# Side-chain edits in a minibinder against an archaeal ubiquitin-like domain-containing protein

The target is a ubiquitin-like domain-containing protein from Archaea.

Target sequence: MGSEFNITVIVSSSSKEVTLAVTDSNSVNSIMETLVETLHLSQKYVLTDDSNRILSGSLTCSDCGFHEGSKLLLIPDPTGGFYS

Starting binder: SRLYPRENAIAMLREYLNAPPEILKLLVLVSARRFEQRIAEVEAAPPESEEKRRLLERLREARDFYAEQYEAMKRGEPRAVYERIREFFERQIQ

This is the structural model for those sequences.
């Protein structure tokens, strides 16, 4: 097993925390896929770091600088379905 | 015209109104930043058109709304922010 560490994802409206075990090579997209399945999400979400930066799906945990105990915020993508 | 489909507006409203103030402050900040990203993407995309111009106007309206709420949260005015968010999304749901 690679070097797994735990991250905490705060689900915005509930302040519910979800703990995930990840490795440096896991992508933000793979984290999002796990969250969609675990939380049964029905709309698009974005993930932000503790500096409130919106994380690109192609970045890895290493690219994002995640470590044991990193906290992330999961919010619905406010641009999803946006009309002109 | 509406900025969101009804279902999306209902979901967003629930996310914001159920968030405690410390989370709401982050939600409105991140929301403003997400719209800023979308504005930049649309500005960069050809072609120039009236459709593009109207989209940018609506995106900037949303970005400015959320940015204003973030400033109010920094001033310690969460009750007003909850009210303005409620009004903003209820208009979309009607």
């Amino acid at each position: 097993m690679g070097s797994e560490f735990n991250i905490t994802v705060i689900v915005s409206s509930s302040s519910k925390e979800v703990t995930l075990a990840v490795t440096d090579s896991n992508s933000v997209n793979s984290i999002m896929e796990t969250l969609v399945e675990t939380l049964h999400l029905s709309q698009k979400y974005v993930l932000t770091d503790d500096s409130n930066r919106i994380l690109s799906g192609s970045l890895t945990c290493s690219d994002c600088g995640f470590h044991e105990g990193s906290k992330l915020l999961l919010i619905p993508d406010p641009t999803g379905g946006f009309y002109s | 015209s509406r900025l969101y489909p009804r279902e999306n507006a209902i979901a967003m409203l629930r996310e914001y109104l159920n968030a405690p103030p410390e989370i709401l402050k982050l939600l409105v900040l991140v929301s403003a930043r997400r719209f800023e990203q979308r504005i930049a993407e649309v500005e960069a995309a050809p072609p120039e058109s009236e459709e593009k111009r109207r989209l940018l106007e609506r995106l900037r309206e949303a970005r400015d709304f959320y940015a204003e709420q973030y400033e109010a949260m920094k001033r310690g005015e969460p009750r007003a922010v909850y009210e303005r968010i409620r009004e903003f999304f209820e208009r979309q749901i009607q």

All structures and binding outcomes described here are predicted by computation, and none comes from an experiment.

## 1. E15->D

The edit E15->D, in the binder's first helix, leaves predicted binding about the same. Glutamate hydrogen-bonds to target S12 and S13, whereas the shorter aspartate loses those bonds but still rests against target S13 and P76. The retained packing and charge may be enough. The starting design remains the current lead.

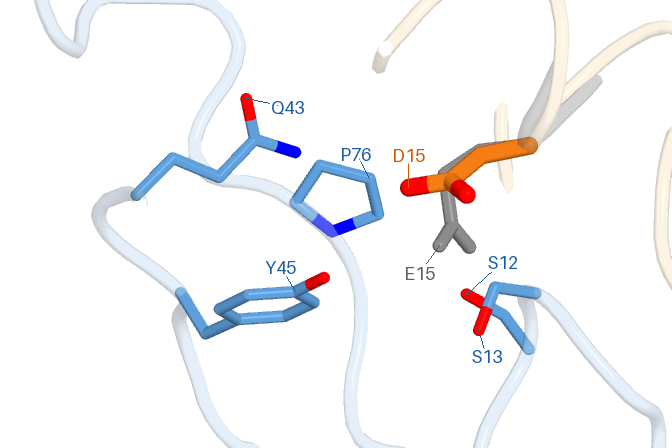
E15->D beside target S12, S13, Y45 and P76, with the old side chain gray, the new one orange and target residues blue. Only one of the repeated predictions is pictured each time, with dashes for its possible hydrogen bonds; the text counts only contacts that most of the models share.

## 2. L3->M and P47->G

With the loop edits L3->M and P47->G, the design ranks level with the current lead, and neither is kept. Methionine reproduces leucine's hydrophobic contact with target F82 and its backbone hydrogen bond to target Y83. Binder position 47 has no lasting contact with the target in either form.

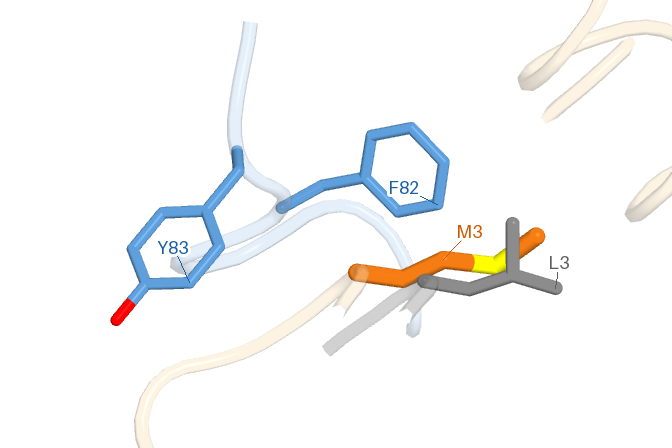
L3->M beside target F82 and Y83.

## 3. A19->H

The calculation disfavors A19->H, in the loop after the first helix, and the edit is dropped. Alanine only grazes target S12 and S13, while histidine lies against S12 and hydrogen-bonds to its backbone. Meanwhile binder I23 loses target S12, binder M12 loses target P76, and binder E15 gives up a bond to target S13. The larger ring may make its contacts at its neighbors' expense.

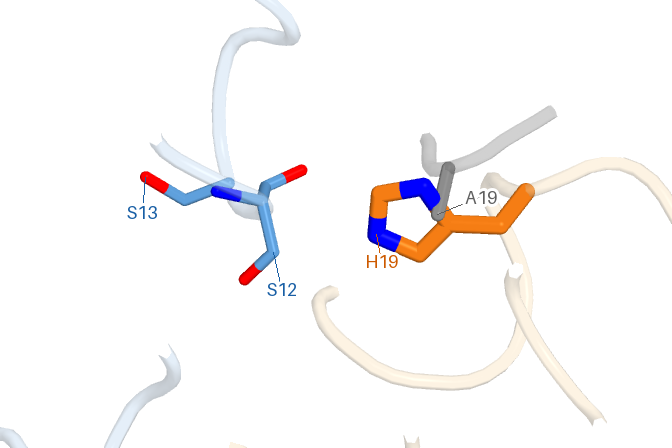
A19->H near target S12 and S13.

## 4. R33->E

Computed binding hardly moves with R33->E, in the second helix, so the current lead stands. Arginine donates a hydrogen bond to the backbone of target N52; glutamate cannot, and only brushes target N52 and I54. Tolerance of a charge reversal suggests that this bond contributes little.

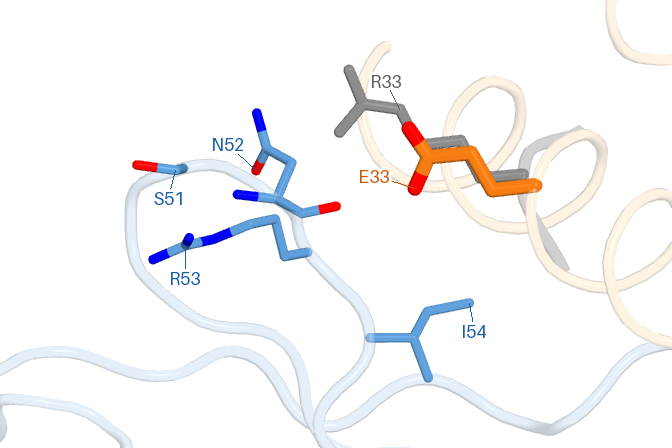
R33->E alongside target S51, N52, R53 and I54.

## 5. A62->V

In the third helix, A62->V makes no clear difference to the ranking and is not adopted. Both residues touch target F82, so the site appears to accept a slightly larger hydrophobic group without profiting from it.

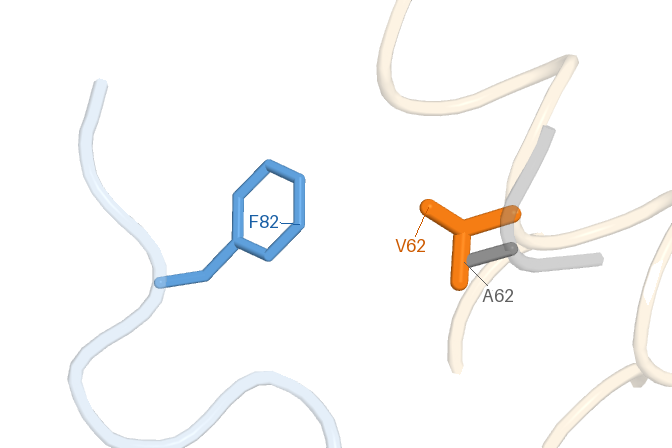
A62->V next to target F82.

## 6. Y4->F and N18->A

Together, Y4->F and N18->A are predicted to diminish binding, and both are discarded. In the binder's N-terminal loop, tyrosine sits against target P78 and F82 and hydrogen-bonds to the P78 backbone. Phenylalanine lacks the donor hydroxyl and keeps only faint contact with target G81 and F82. In the first helix, alanine largely gives up asparagine's contact with target S13. Either loss could be responsible.

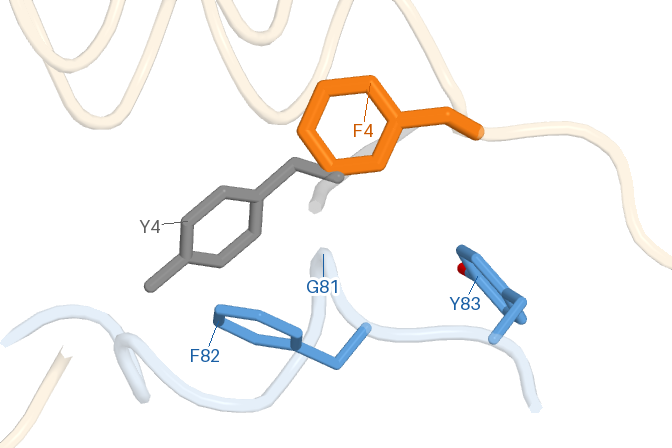
Y4->F near target G81, F82 and Y83, with the old binder superimposed on the new pose.

## 7. Y4->W and N8->Y

Together, Y4->W and N8->Y are predicted to boost binding, and this design becomes the current lead. Tryptophan, whose ring NH is also a donor, preserves the bond to the target P78 backbone and the contact with target F82.

In the first helix, N8 scarcely reaches target Q43 and G80. Tyrosine lies against both, adds target G81 and hydrogen-bonds to the backbone of target D77. Glycines leave the main chain exposed, which plausibly suits a flat ring. Elsewhere, binder Y66 gains target P78 and binder M12 loses target P76. This step alone cannot divide the credit between the edits.

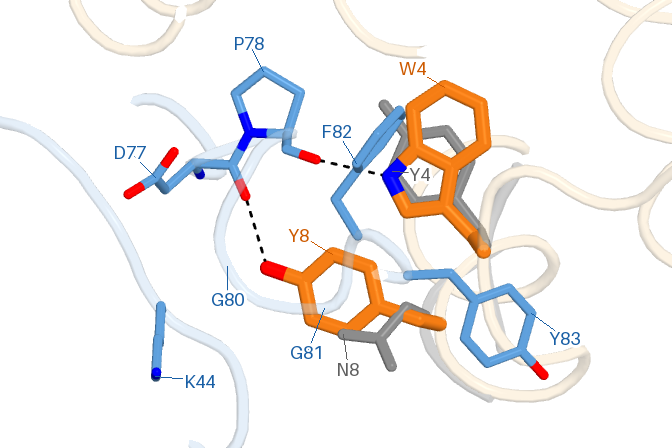
Y4->W and N8->Y among target D77, P78, G80, G81 and F82.

## 8. E15->Y and R58->D

Computed binding goes down sharply with E15->Y and R58->D, and neither is retained. At position 15, tyrosine keeps a hydrogen bond to target Y45 and adds one to target Q43, but loses those to target S12 and S13. In the third helix, the short aspartate nearly abandons target F82, which arginine's long side chain had covered. Both edits alter size and charge, and their effects cannot be separated.

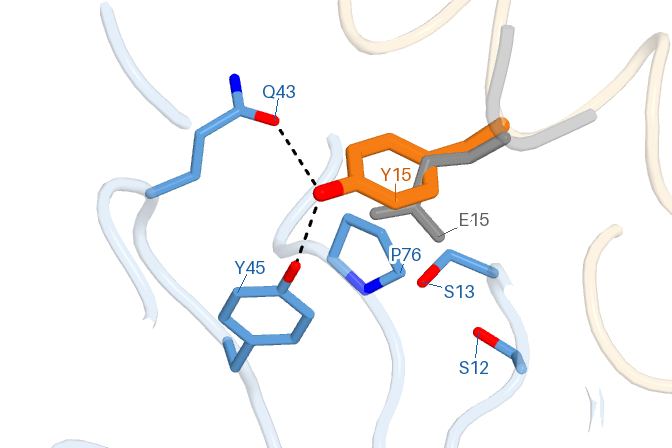
E15->Y among target S12, S13, Q43, Y45 and P76.

## 9. W4->Y

The reversion W4->Y ranks lower than the current lead, so tryptophan stays. Tyrosine makes the same bond to the target P78 backbone and touches target P78 and G81 as well as F82, so the contacts do not explain the decline. The step does show that tryptophan is preferred here when binder Y8 is present.

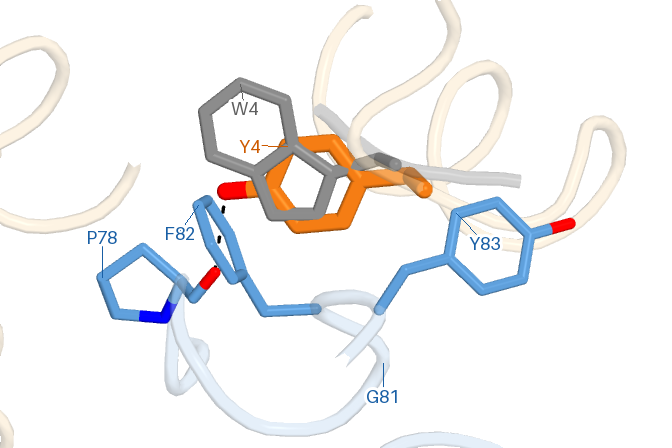
W4->Y beside target P78, G81, F82 and Y83.

## 10. N18->Q and R33->Q

The calculation is largely indifferent to N18->Q with R33->Q, and the pair is set aside. Either amide at position 18 makes only marginal contact with target S13. Glutamine at 33 loses the bond to the target N52 backbone, which again appears dispensable, as in step 4.

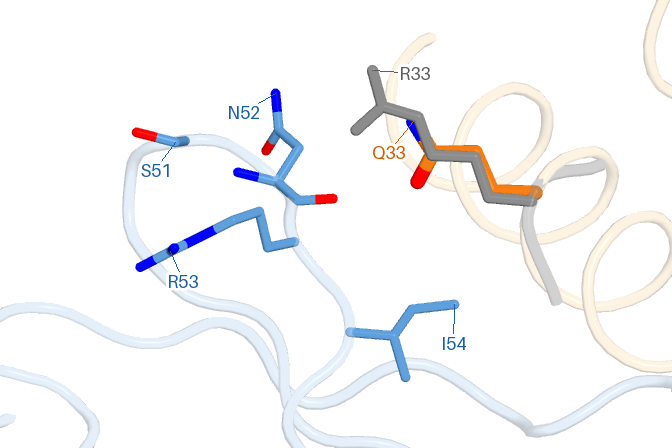
R33->Q alongside target S51, N52, R53 and I54.

## 11. L26->R

With L26->R, in the second helix, computed binding goes up, and the edit joins the current lead. Leucine touches only target L73. Arginine maintains that contact, extends to target N52, and hydrogen-bonds to both N52 and the backbone of target D49. Its aliphatic stem and polar tip seem well matched to a site where hydrophobic surface meets a polar loop. Nearby, binder I23 gains target L73, and binder L29 and V30 gain target N52.

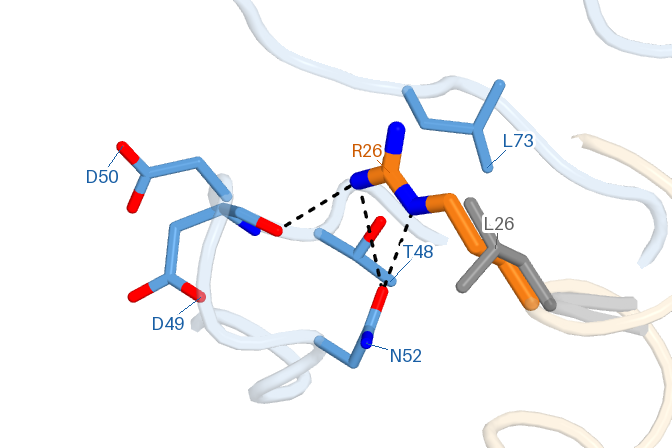
L26->R among target T48, D49, D50, N52 and L73.

## 12. P5->S and S31->F

The pair P5->S and S31->F is strongly disfavored by the calculation and is not carried forward. In the N-terminal loop, proline rests on target Y83, whereas serine merely skims target G81. In the second helix, S31 sits against target P78, and phenylalanine reaches target I75 as well. Binder A62 loses target F82 and binder Y66 loses target P78, suggesting a wider shift that either edit might cause.

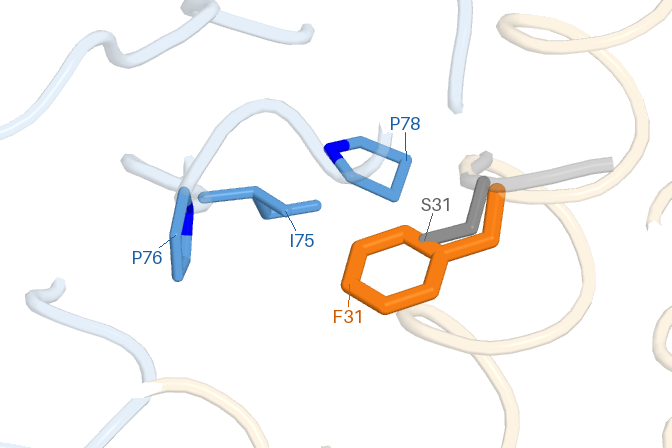
S31->F near target I75, P76 and P78.

## 13. R2->K

Predicted binding holds steady after R2->K, leaving the current lead in place. Both cationic side chains make only glancing contact with target Y83, consistent with a loop position at the edge of the interface.

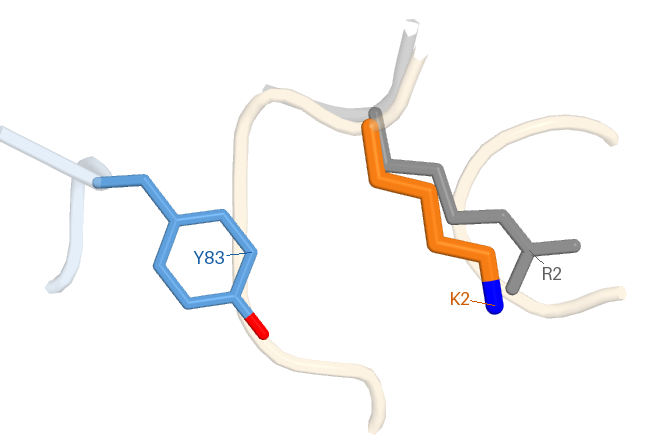
R2->K next to target Y83.

## 14. P5->S

On its own, P5->S is predicted to diminish binding, so proline is kept. The contact with target Y83 disappears again, as does that between binder Y66 and target P78. Proline fits well against aromatic rings and restricts the backbone, so serine probably sacrifices both packing and loop rigidity.

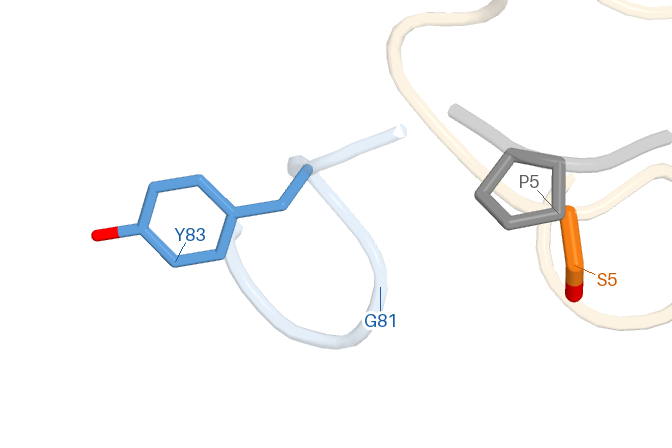
P5->S near target G81 and Y83.

## 15. L3->M

Tried alone, L3->M ranks about even with the current lead and is not taken up. Methionine still meets target F82, although this time the backbone bond to target Y83 is absent. New contacts from binder R38 to target T79 and binder L55 to target F82 may compensate.

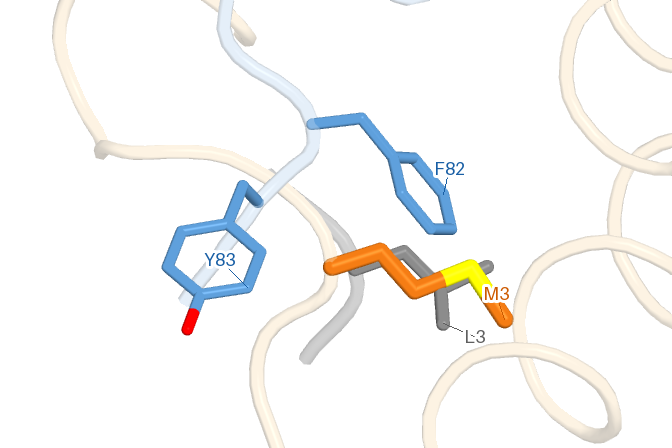
L3->M with target F82 and Y83.

## 16. S31->F

By itself, S31->F ranks far lower, and serine is retained. The ring again adds target I75 to the contact with target P78, but binder L3 and P5 lose their hold on target Y83, and binder Y8 loses target G81. The likely cause is too much bulk in a tight space, displacing the target's C-terminal tail. This edit could account for much of the decline in step 12.

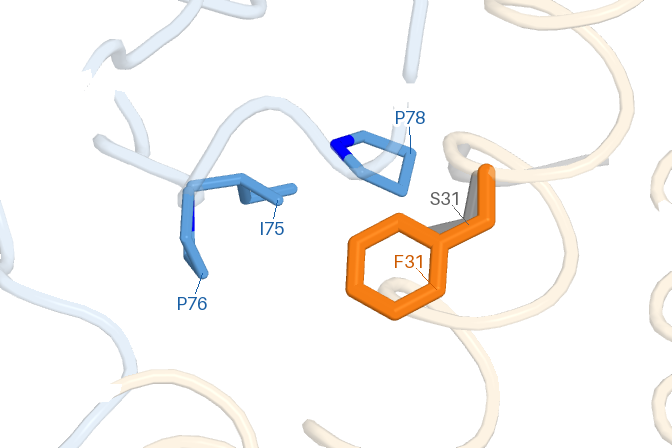
S31->F beside target I75, P76 and P78.

## 17. R2->Y and E15->K

Computed binding goes down with R2->Y and E15->K, and both are rejected. Tyrosine at position 2 loses even the slight contact with target Y83. Lysine at 15 stays against target S13 and P76 but trades hydrogen bonds to target S12, S13 and Y45 for one to Q43. Binder L3 and P5 also detach from target F82 and Y83. Either the charge reversal or the altered loop could be the cause.

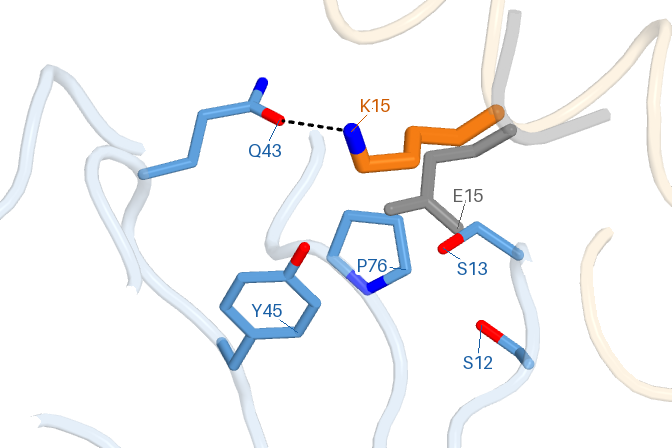
E15->K among target S12, S13, Q43, Y45 and P76.

## The final design and what the target wants

The best design overall carries Y4->W, N8->Y and L26->R. It ranks higher than the starting binder, and its interface is predicted with confidence.

Final binder: SRLWPREYAIAMLREYLNAPPEILKRLVLVSARRFEQRIAEVEAAPPESEEKRRLLERLREARDFYAEQYEAMKRGEPRAVYERIREFFERQIQ

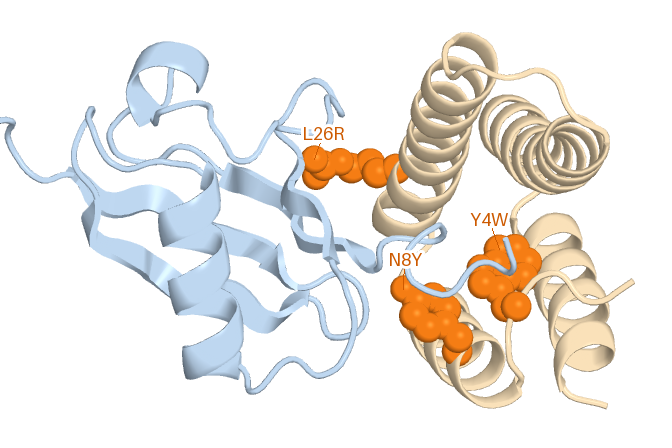
The final complex, with the target pale blue, the binder pale orange and side chains that differ from the start as orange spheres.

The predictions favor a binder that cradles the target's C-terminal tail, especially P78, F82 and Y83. On the binder, they prefer tryptophan at position 4, proline at 5 and a small residue such as serine at 31. Tyrosine at 8 covers the tail's glycines, although its benefit is seen only together with W4. At position 26 they favor arginine, which links target L73 to the D49 and N52 loop.

Binder L27, V30, F35 and L59 supply hydrophobic contacts, and binder R34 forms a salt bridge with target D77, but no edit tests these positions. Binder position 15 accepts either acidic residue, while tyrosine and lysine there appear only in disfavored pairs. Conservative edits at binder positions 2, 3, 18 and 62 change little, as does replacing R33 with glutamate or glutamine.

The calculations argue most strongly against bulk at binder position 31, and also against serine at 5 and histidine at 19. Added contacts appear to help only when the surrounding interface stays largely intact.